# A nanobody against a PepSY domain-containing protein

The starting design is a 113-residue nanobody that finds no well-defined position on its target, a PepSY domain-containing protein from Cereibacter changlensis. Nothing described here has been made or assayed; all structures and effects on binding are computed.

Target: MRVMATNALLAATLASAAWAGADCVAPMADWQPRAMVETIAAAQGWRIGRLHVDDGCYEIDGWDSEGREVEITLDPATLAVVEIDYEDHQRRPRK

Starting nanobody: DVQLVESGGGLVQPGGSLRLSCAASESISNIKLLAWYRQGPGEQRELVAVILNTGSTNYADSVKGRFTISRDNAKNMVYLLMSNLRPEDTAVYYCNRINREPWGQGTQVTVSS

Here is the predicted structure of the unmutated complex.
Amino acid sequence: MRVMATNALLAATLASAAWAGADCVAPMADWQPRAMVETIAAAQGWRIGRLHVDDGCYEIDGWDSEGREVEITLDPATLAVVEIDYEDHQRRPRK
Amino acid sequence: DVQLVESGGGLVQPGGSLRLSCAASESISNIKLLAWYRQGPGEQRELVAVILNTGSTNYADSVKGRFTISRDNAKNMVYLLMSNLRPEDTAVYYCNRINREPWGQGTQVTVSS
């Protein structure tokens, strides 16, 4: 008889949905300035709606070069893209 | 699809200087931002310097005042002039349009006595 660890699977699925965002650990002394982030976004064709810090990472809420609504998570020291989440739900800015 | 090929790496003593070159396969005149990255042993690739098509530059704090990025649009070249090199600058250096695949082979810089 196989006893499946369904509780582990359930815990994993619920937890993964809640923290799909990335964690960054670079000390603040190593962070690139926000102006560098803004410069890179402009060059990539990303439009920034909001630039903020979440879980130790830079996060851009905005639109990519094709106009798709995105959340872009960047490592604050390397500015490597950690994650891009495409969003189509979104808080419409106003109709 | 611009290909970027790095060169100019080598072995240099602490305090020394080295100039890296990045040759582009196509015109870079319309490329708004070009960058140098580096990756040390067992480390993540990190951004070192950026240069815009306007000539504006930005640097990581760890290299500011020692490294100079430049671009020559007529020759389709990007350069990184490194001065006062330190052992912690040892890495493979990459030229890129900001974290875009594919990455080049890179060029190894080793700073050691």

Numbering runs sequentially along each chain and follows no antibody scheme. Every replacement is in the nanobody, and each mutant is compared with the parent sequence, the best design up to that point.

## The CDR2 loop

S56D is predicted to destabilize the complex. It puts a negative charge in place of a small hydroxyl side chain in CDR2. Neither version docks reliably, so contacts offer no explanation.

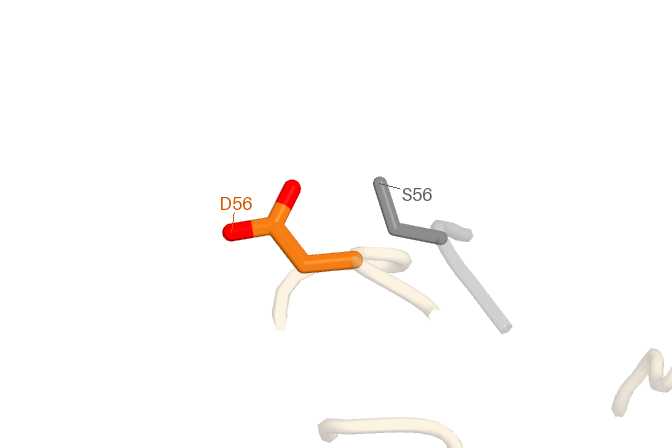
S56D, with no target residue near enough to draw; close-ups show old side chains in gray, new ones in orange and target residues in blue. Only one of the repeated predictions is pictured each time, with dashes for its possible hydrogen bonds; the text follows the consensus of the predictions, so the two can differ.

With L52A, also in CDR2, the modelled interface improves. The nanobody now settles on the target, with A52 grazing A43 of a target helix. Leucine may have been too bulky to let the loop approach. L52A enters the parent sequence.

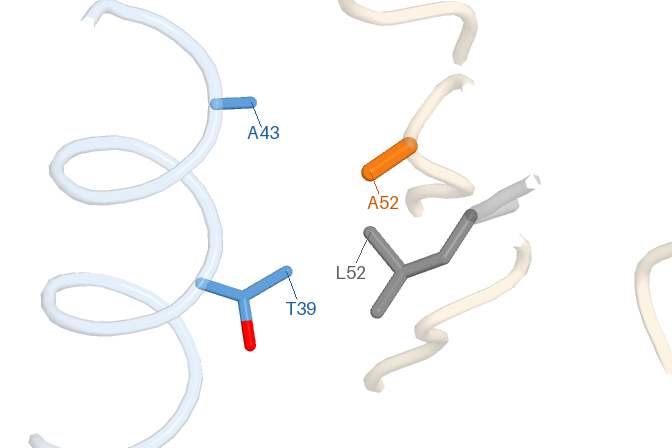
L52A beside target T39 and A43.

## CDR1 and its flanking loops

L33T+N99S brings a large predicted loss. In the parent, L33 of CDR1 rests on target I40, A43 and Q44, while N99 of CDR3 hydrogen-bonds to the backbone of target T78 and lies against A80. The mutant has no dependable placement. Shorter side chains probably fall short of these partners, though either replacement could be responsible.

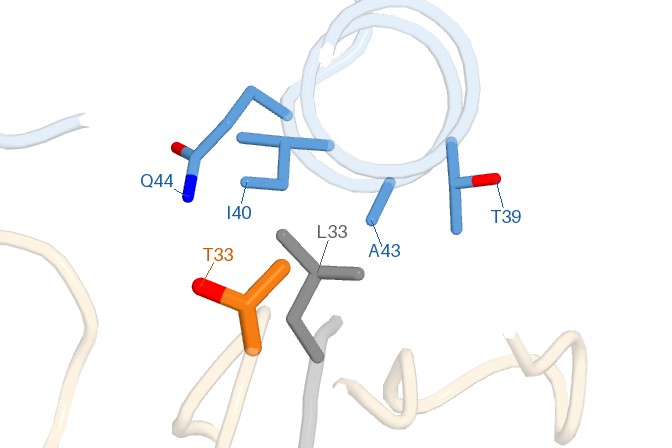
L33T with target T39, I40, A43 and Q44.

L33I+N58S+R100H is superior by the score. I33 keeps a hydrophobic contact with target I40 and A43 but leaves Q44. In CDR2, N58 touched target A35 and M36 and hydrogen-bonded to T39 and the A35 backbone; S58 instead rests on M36 and bonds to its backbone. CDR3 position 100 has no lasting contact either way, and framework L47 loses its packing on target Q32. Contacts alone do not account for the gain, and all three replacements are carried forward.

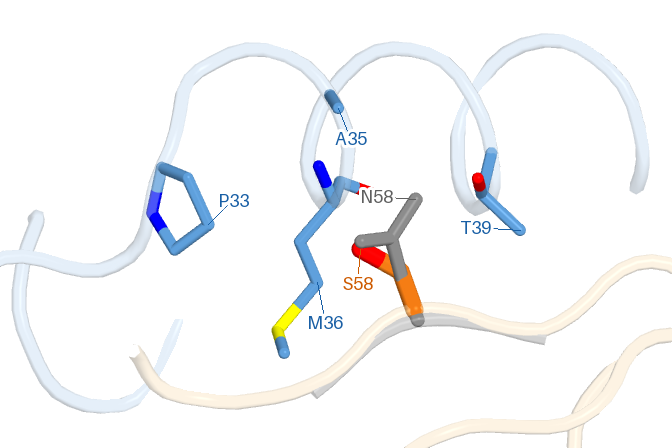
N58S with target P33, A35, M36 and T39.

I33E+N99T is expected to hurt severely. The pose becomes uncertain, taking with it the packing of I33 on target I40 and A43 and of N99 on A80. A carboxylate is a poor match for that nonpolar helix surface, and threonine lacks asparagine's reach, but the two effects cannot be separated.

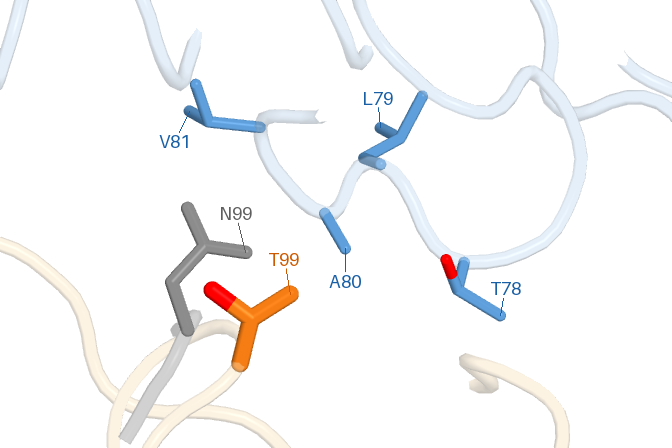
N99T laid onto the parent's pose, with target T78, L79, A80 and V81.

## The end of CDR2

The modelled interface deteriorates with Y59I. Tyrosine and isoleucine alike only brush target P33 and M36, and nanobody L47 even regains its packing on Q32. The contacts leave this loss unexplained.

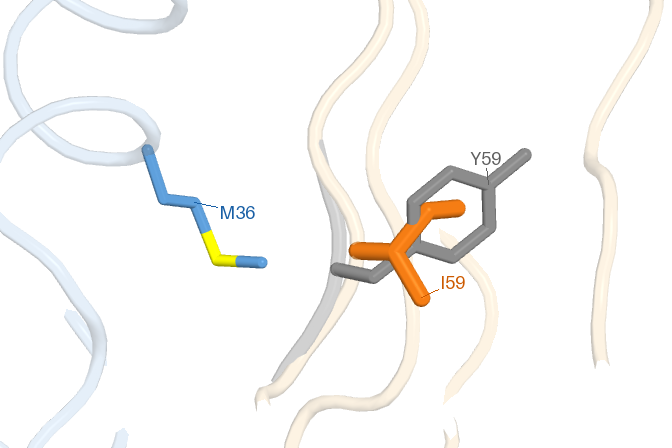
Y59I near target M36.

S58R+Y59N is predicted to destabilize the complex greatly. S58 had packed and hydrogen-bonded at target M36, with Y59 skimming P33 and M36; the mutant has no reliable binding mode. Arginine may be too long for a position so near the helix, although losing the aromatic ring could also matter.

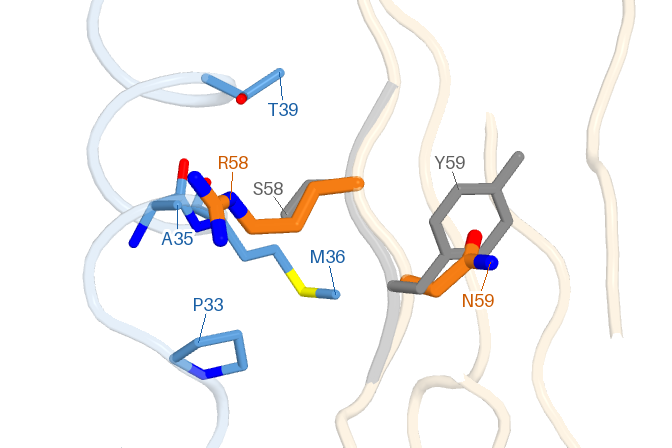
S58R+Y59N laid onto the parent's pose, with target P33, A35, M36 and T39.

## The helix face

I33R is inferior by the score. The nanobody docks differently: where I33 covered target I40 and A43, R33 forms a salt bridge with D55 and hydrogen-bonds to the backbones of D23, C24 and D55. These polar contacts apparently fail to compensate for leaving the hydrophobic patch.

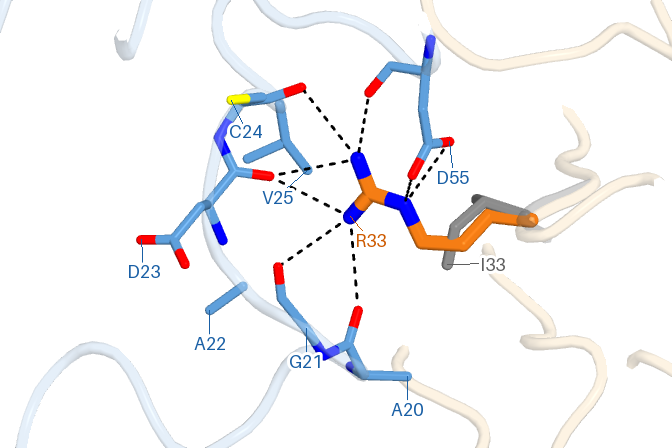
I33R with the parent laid onto the new pose, showing target A20 through V25 and D55.

A52T+I98L yields a predicted gain. T52 packs against target A43, which alanine only grazed. In CDR3, I98 lightly touched target I40 and L79, whereas L98 sits firmly on I40. Nanobody I33 also picks up Q44, and L47 picks up Q32. Threonine seems to fill space without the bulk of the original leucine, and L98 may reach the helix better, but neither is tried alone. Both join the parent sequence.

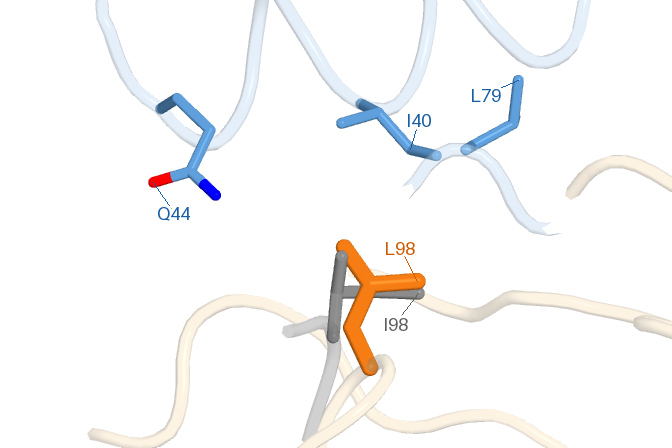
I98L with target I40, Q44 and L79.

For V50E+S56L+L98E, the predicted loss is large. In the parent, V50 of CDR2 covers target M36, S56 brushes T39 and L98 covers I40; the mutant no longer holds a defined position. Burying carboxylates against methionine and isoleucine is a plausible cause, since charged groups give up water at high cost. The share of S56L is unknown.

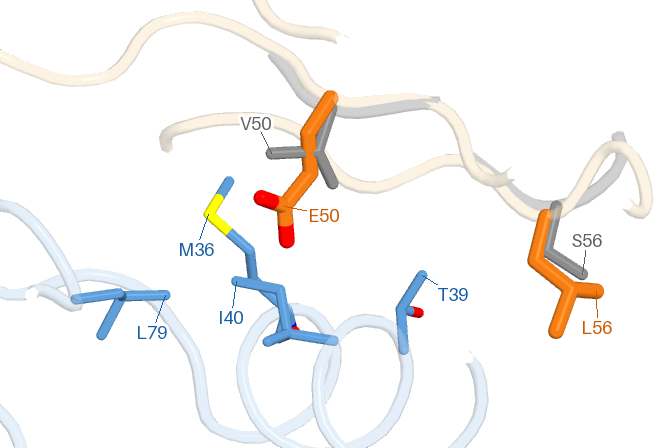
V50E and S56L laid onto the parent's pose, with target M36, T39, I40 and L79.

I33L+S58G is expected to hurt. Leucine meets the same target residues as isoleucine: I40, A43 and Q44. Glycine, however, scarcely reaches M36, where serine packed on both M36 and T39. The missing side chain at 58 is the likelier cause, though it is not isolated.

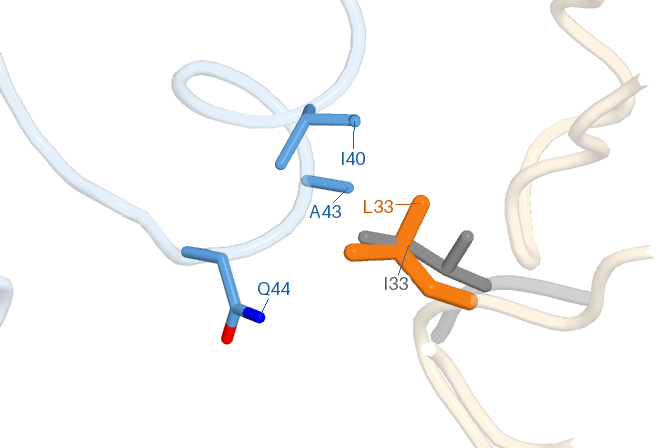
I33L with target I40, A43 and Q44.

With L98K, the modelled interface deteriorates. Lysine preserves leucine's contact with target I40, adds packing on L79 and hydrogen-bonds to the L79 backbone, while nanobody L47 loses its packing on Q32. The new bond may not repay the cost of bringing a charge into nonpolar surroundings.

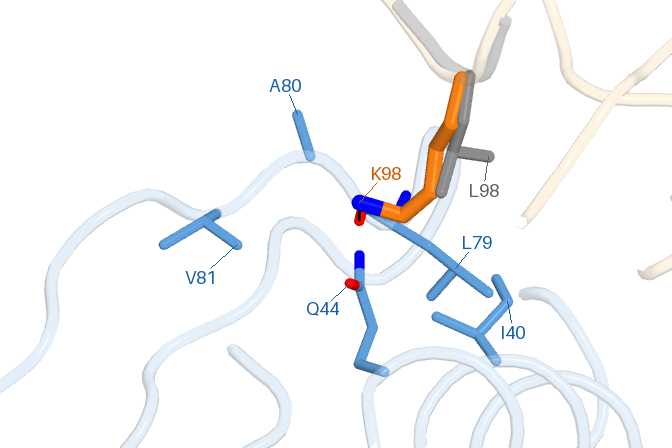
L98K with target I40, Q44, L79, A80 and V81.

I33L+S58G+H100R is inferior by the score. Again L33 keeps the helix contacts of I33, and G58 gives up most of serine's packing. Neither histidine nor arginine at 100 steadily engages the target. Nanobody V50 gains contact with target I40, and D61 with P33, but neither these nor the restored arginine bring the mutant level with the parent.

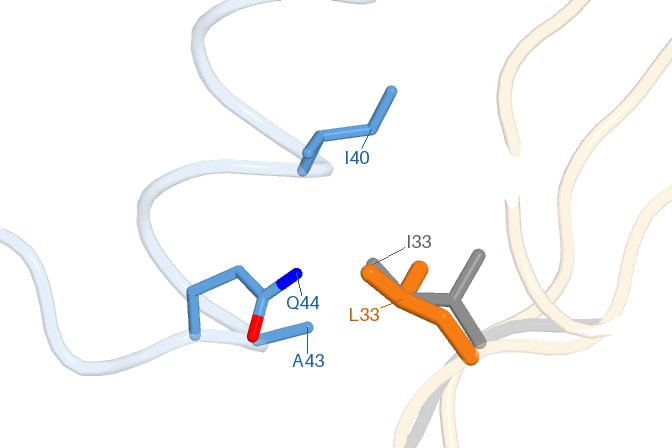
I33L, as part of the triple mutant, with target I40, A43 and Q44.

## CDR3 and the rim of the site

E101G is predicted to stabilize the complex substantially. Neither glutamate nor glycine at this CDR3 position stays in contact with the target, but nearby N99 gains a hydrogen bond to the backbone of target L79. The effect appears indirect: glycine may let the loop adopt a better shape, or removing the charge may help. E101G is kept.

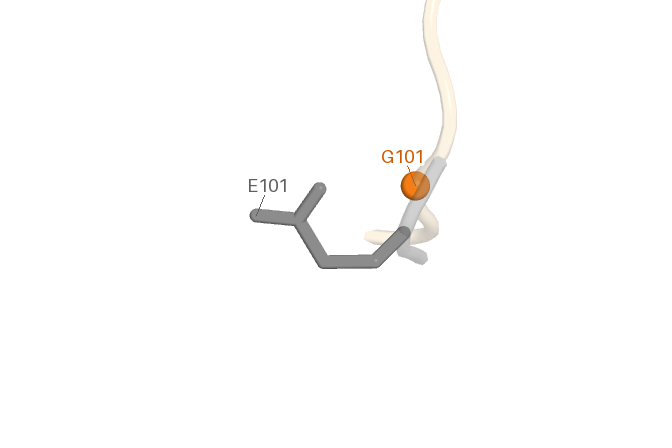
E101G, with no target residue near enough to draw.

I33S+N99R produces a steep predicted loss. The parent's I33 lies on target I40, A43 and Q44, and its N99 bonds to the T78 and L79 backbones while resting on A80. The mutant cannot be placed with confidence. Serine offers little nonpolar surface, and arginine probably overshoots the site of the compact amide, but their contributions are entangled.

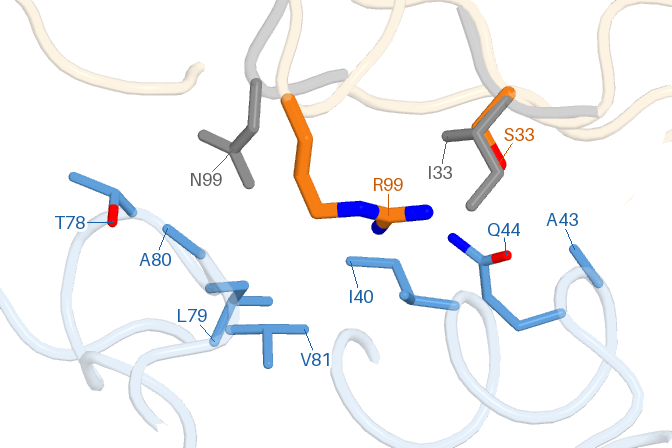
I33S+N99R laid onto the parent's pose, with target I40, A43, Q44 and T78 through V81.

S58P is expected to hurt badly. Proline retains the packing on target M36 and T39, and nanobody L47 and V50 gain contacts with T78 and I40, respectively. Serine's hydrogen bond to the M36 backbone disappears, however. That bond is not seen in every model of the parent, so proline's constraint on the loop may also contribute.

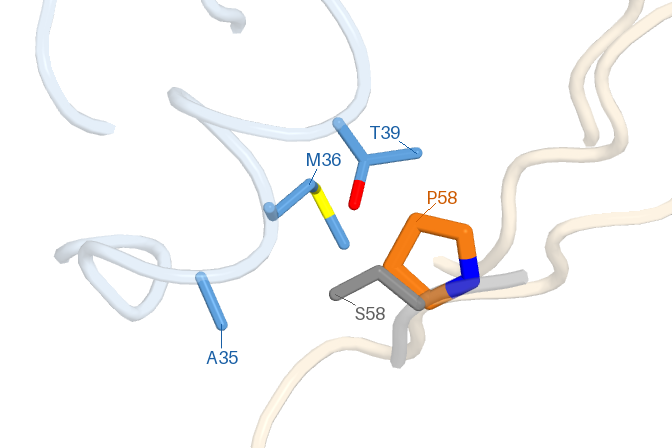
S58P with target A35, M36 and T39.

## What the target wants

The best design is L33I+L52T+N58S+I98L+R100H+E101G. It is far superior to the start by the score and has a confidently modelled interface.

Final nanobody: DVQLVESGGGLVQPGGSLRLSCAASESISNIKILAWYRQGPGEQRELVAVITNTGSTSYADSVKGRFTISRDNAKNMVYLLMSNLRPEDTAVYYCNRLNHGPWGQGTQVTVSS

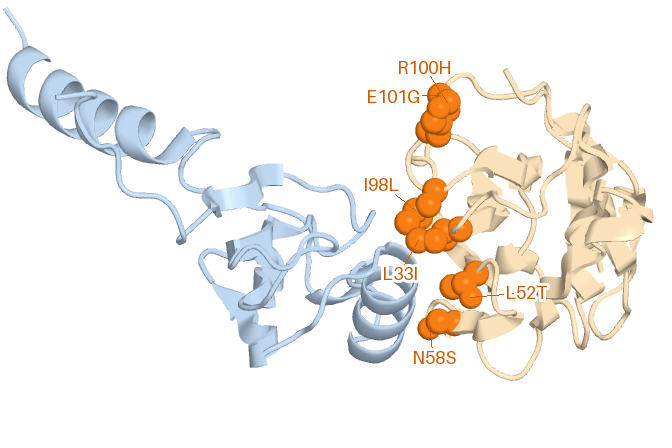
The whole final complex, target in pale blue and nanobody in pale orange, with side chains that differ from the start as orange spheres.

The predictions favor aliphatic cover for the target helix: nanobody I33 on I40, A43 and Q44, L98 on I40, and L47 and V50 on M36. Small hydroxyl side chains suit the closest approaches, with T52 against target A43 and S58 against M36 and T39.

The favored hydrogen bonds go to the target's backbone: from nanobody S58 to M36, from the L47 main chain to Q32, and from N99 to T78 and L79, beside its packing on A80. Asparagine is the safest choice at 99, although it is only ever replaced together with residue 33. Glycine at 101 is favored despite making no steady contact, and tyrosine is preferred to isoleucine at 59.

The models argue against charge at 33 and 98, leucine at 52 and proline at 58. With less certainty, they also disfavor aspartate at 56, glutamate at 50, small polar residues at 33, and glycine or arginine at 58. New contacts are not enough by themselves, since several mutants gain them and are still predicted to bind less well.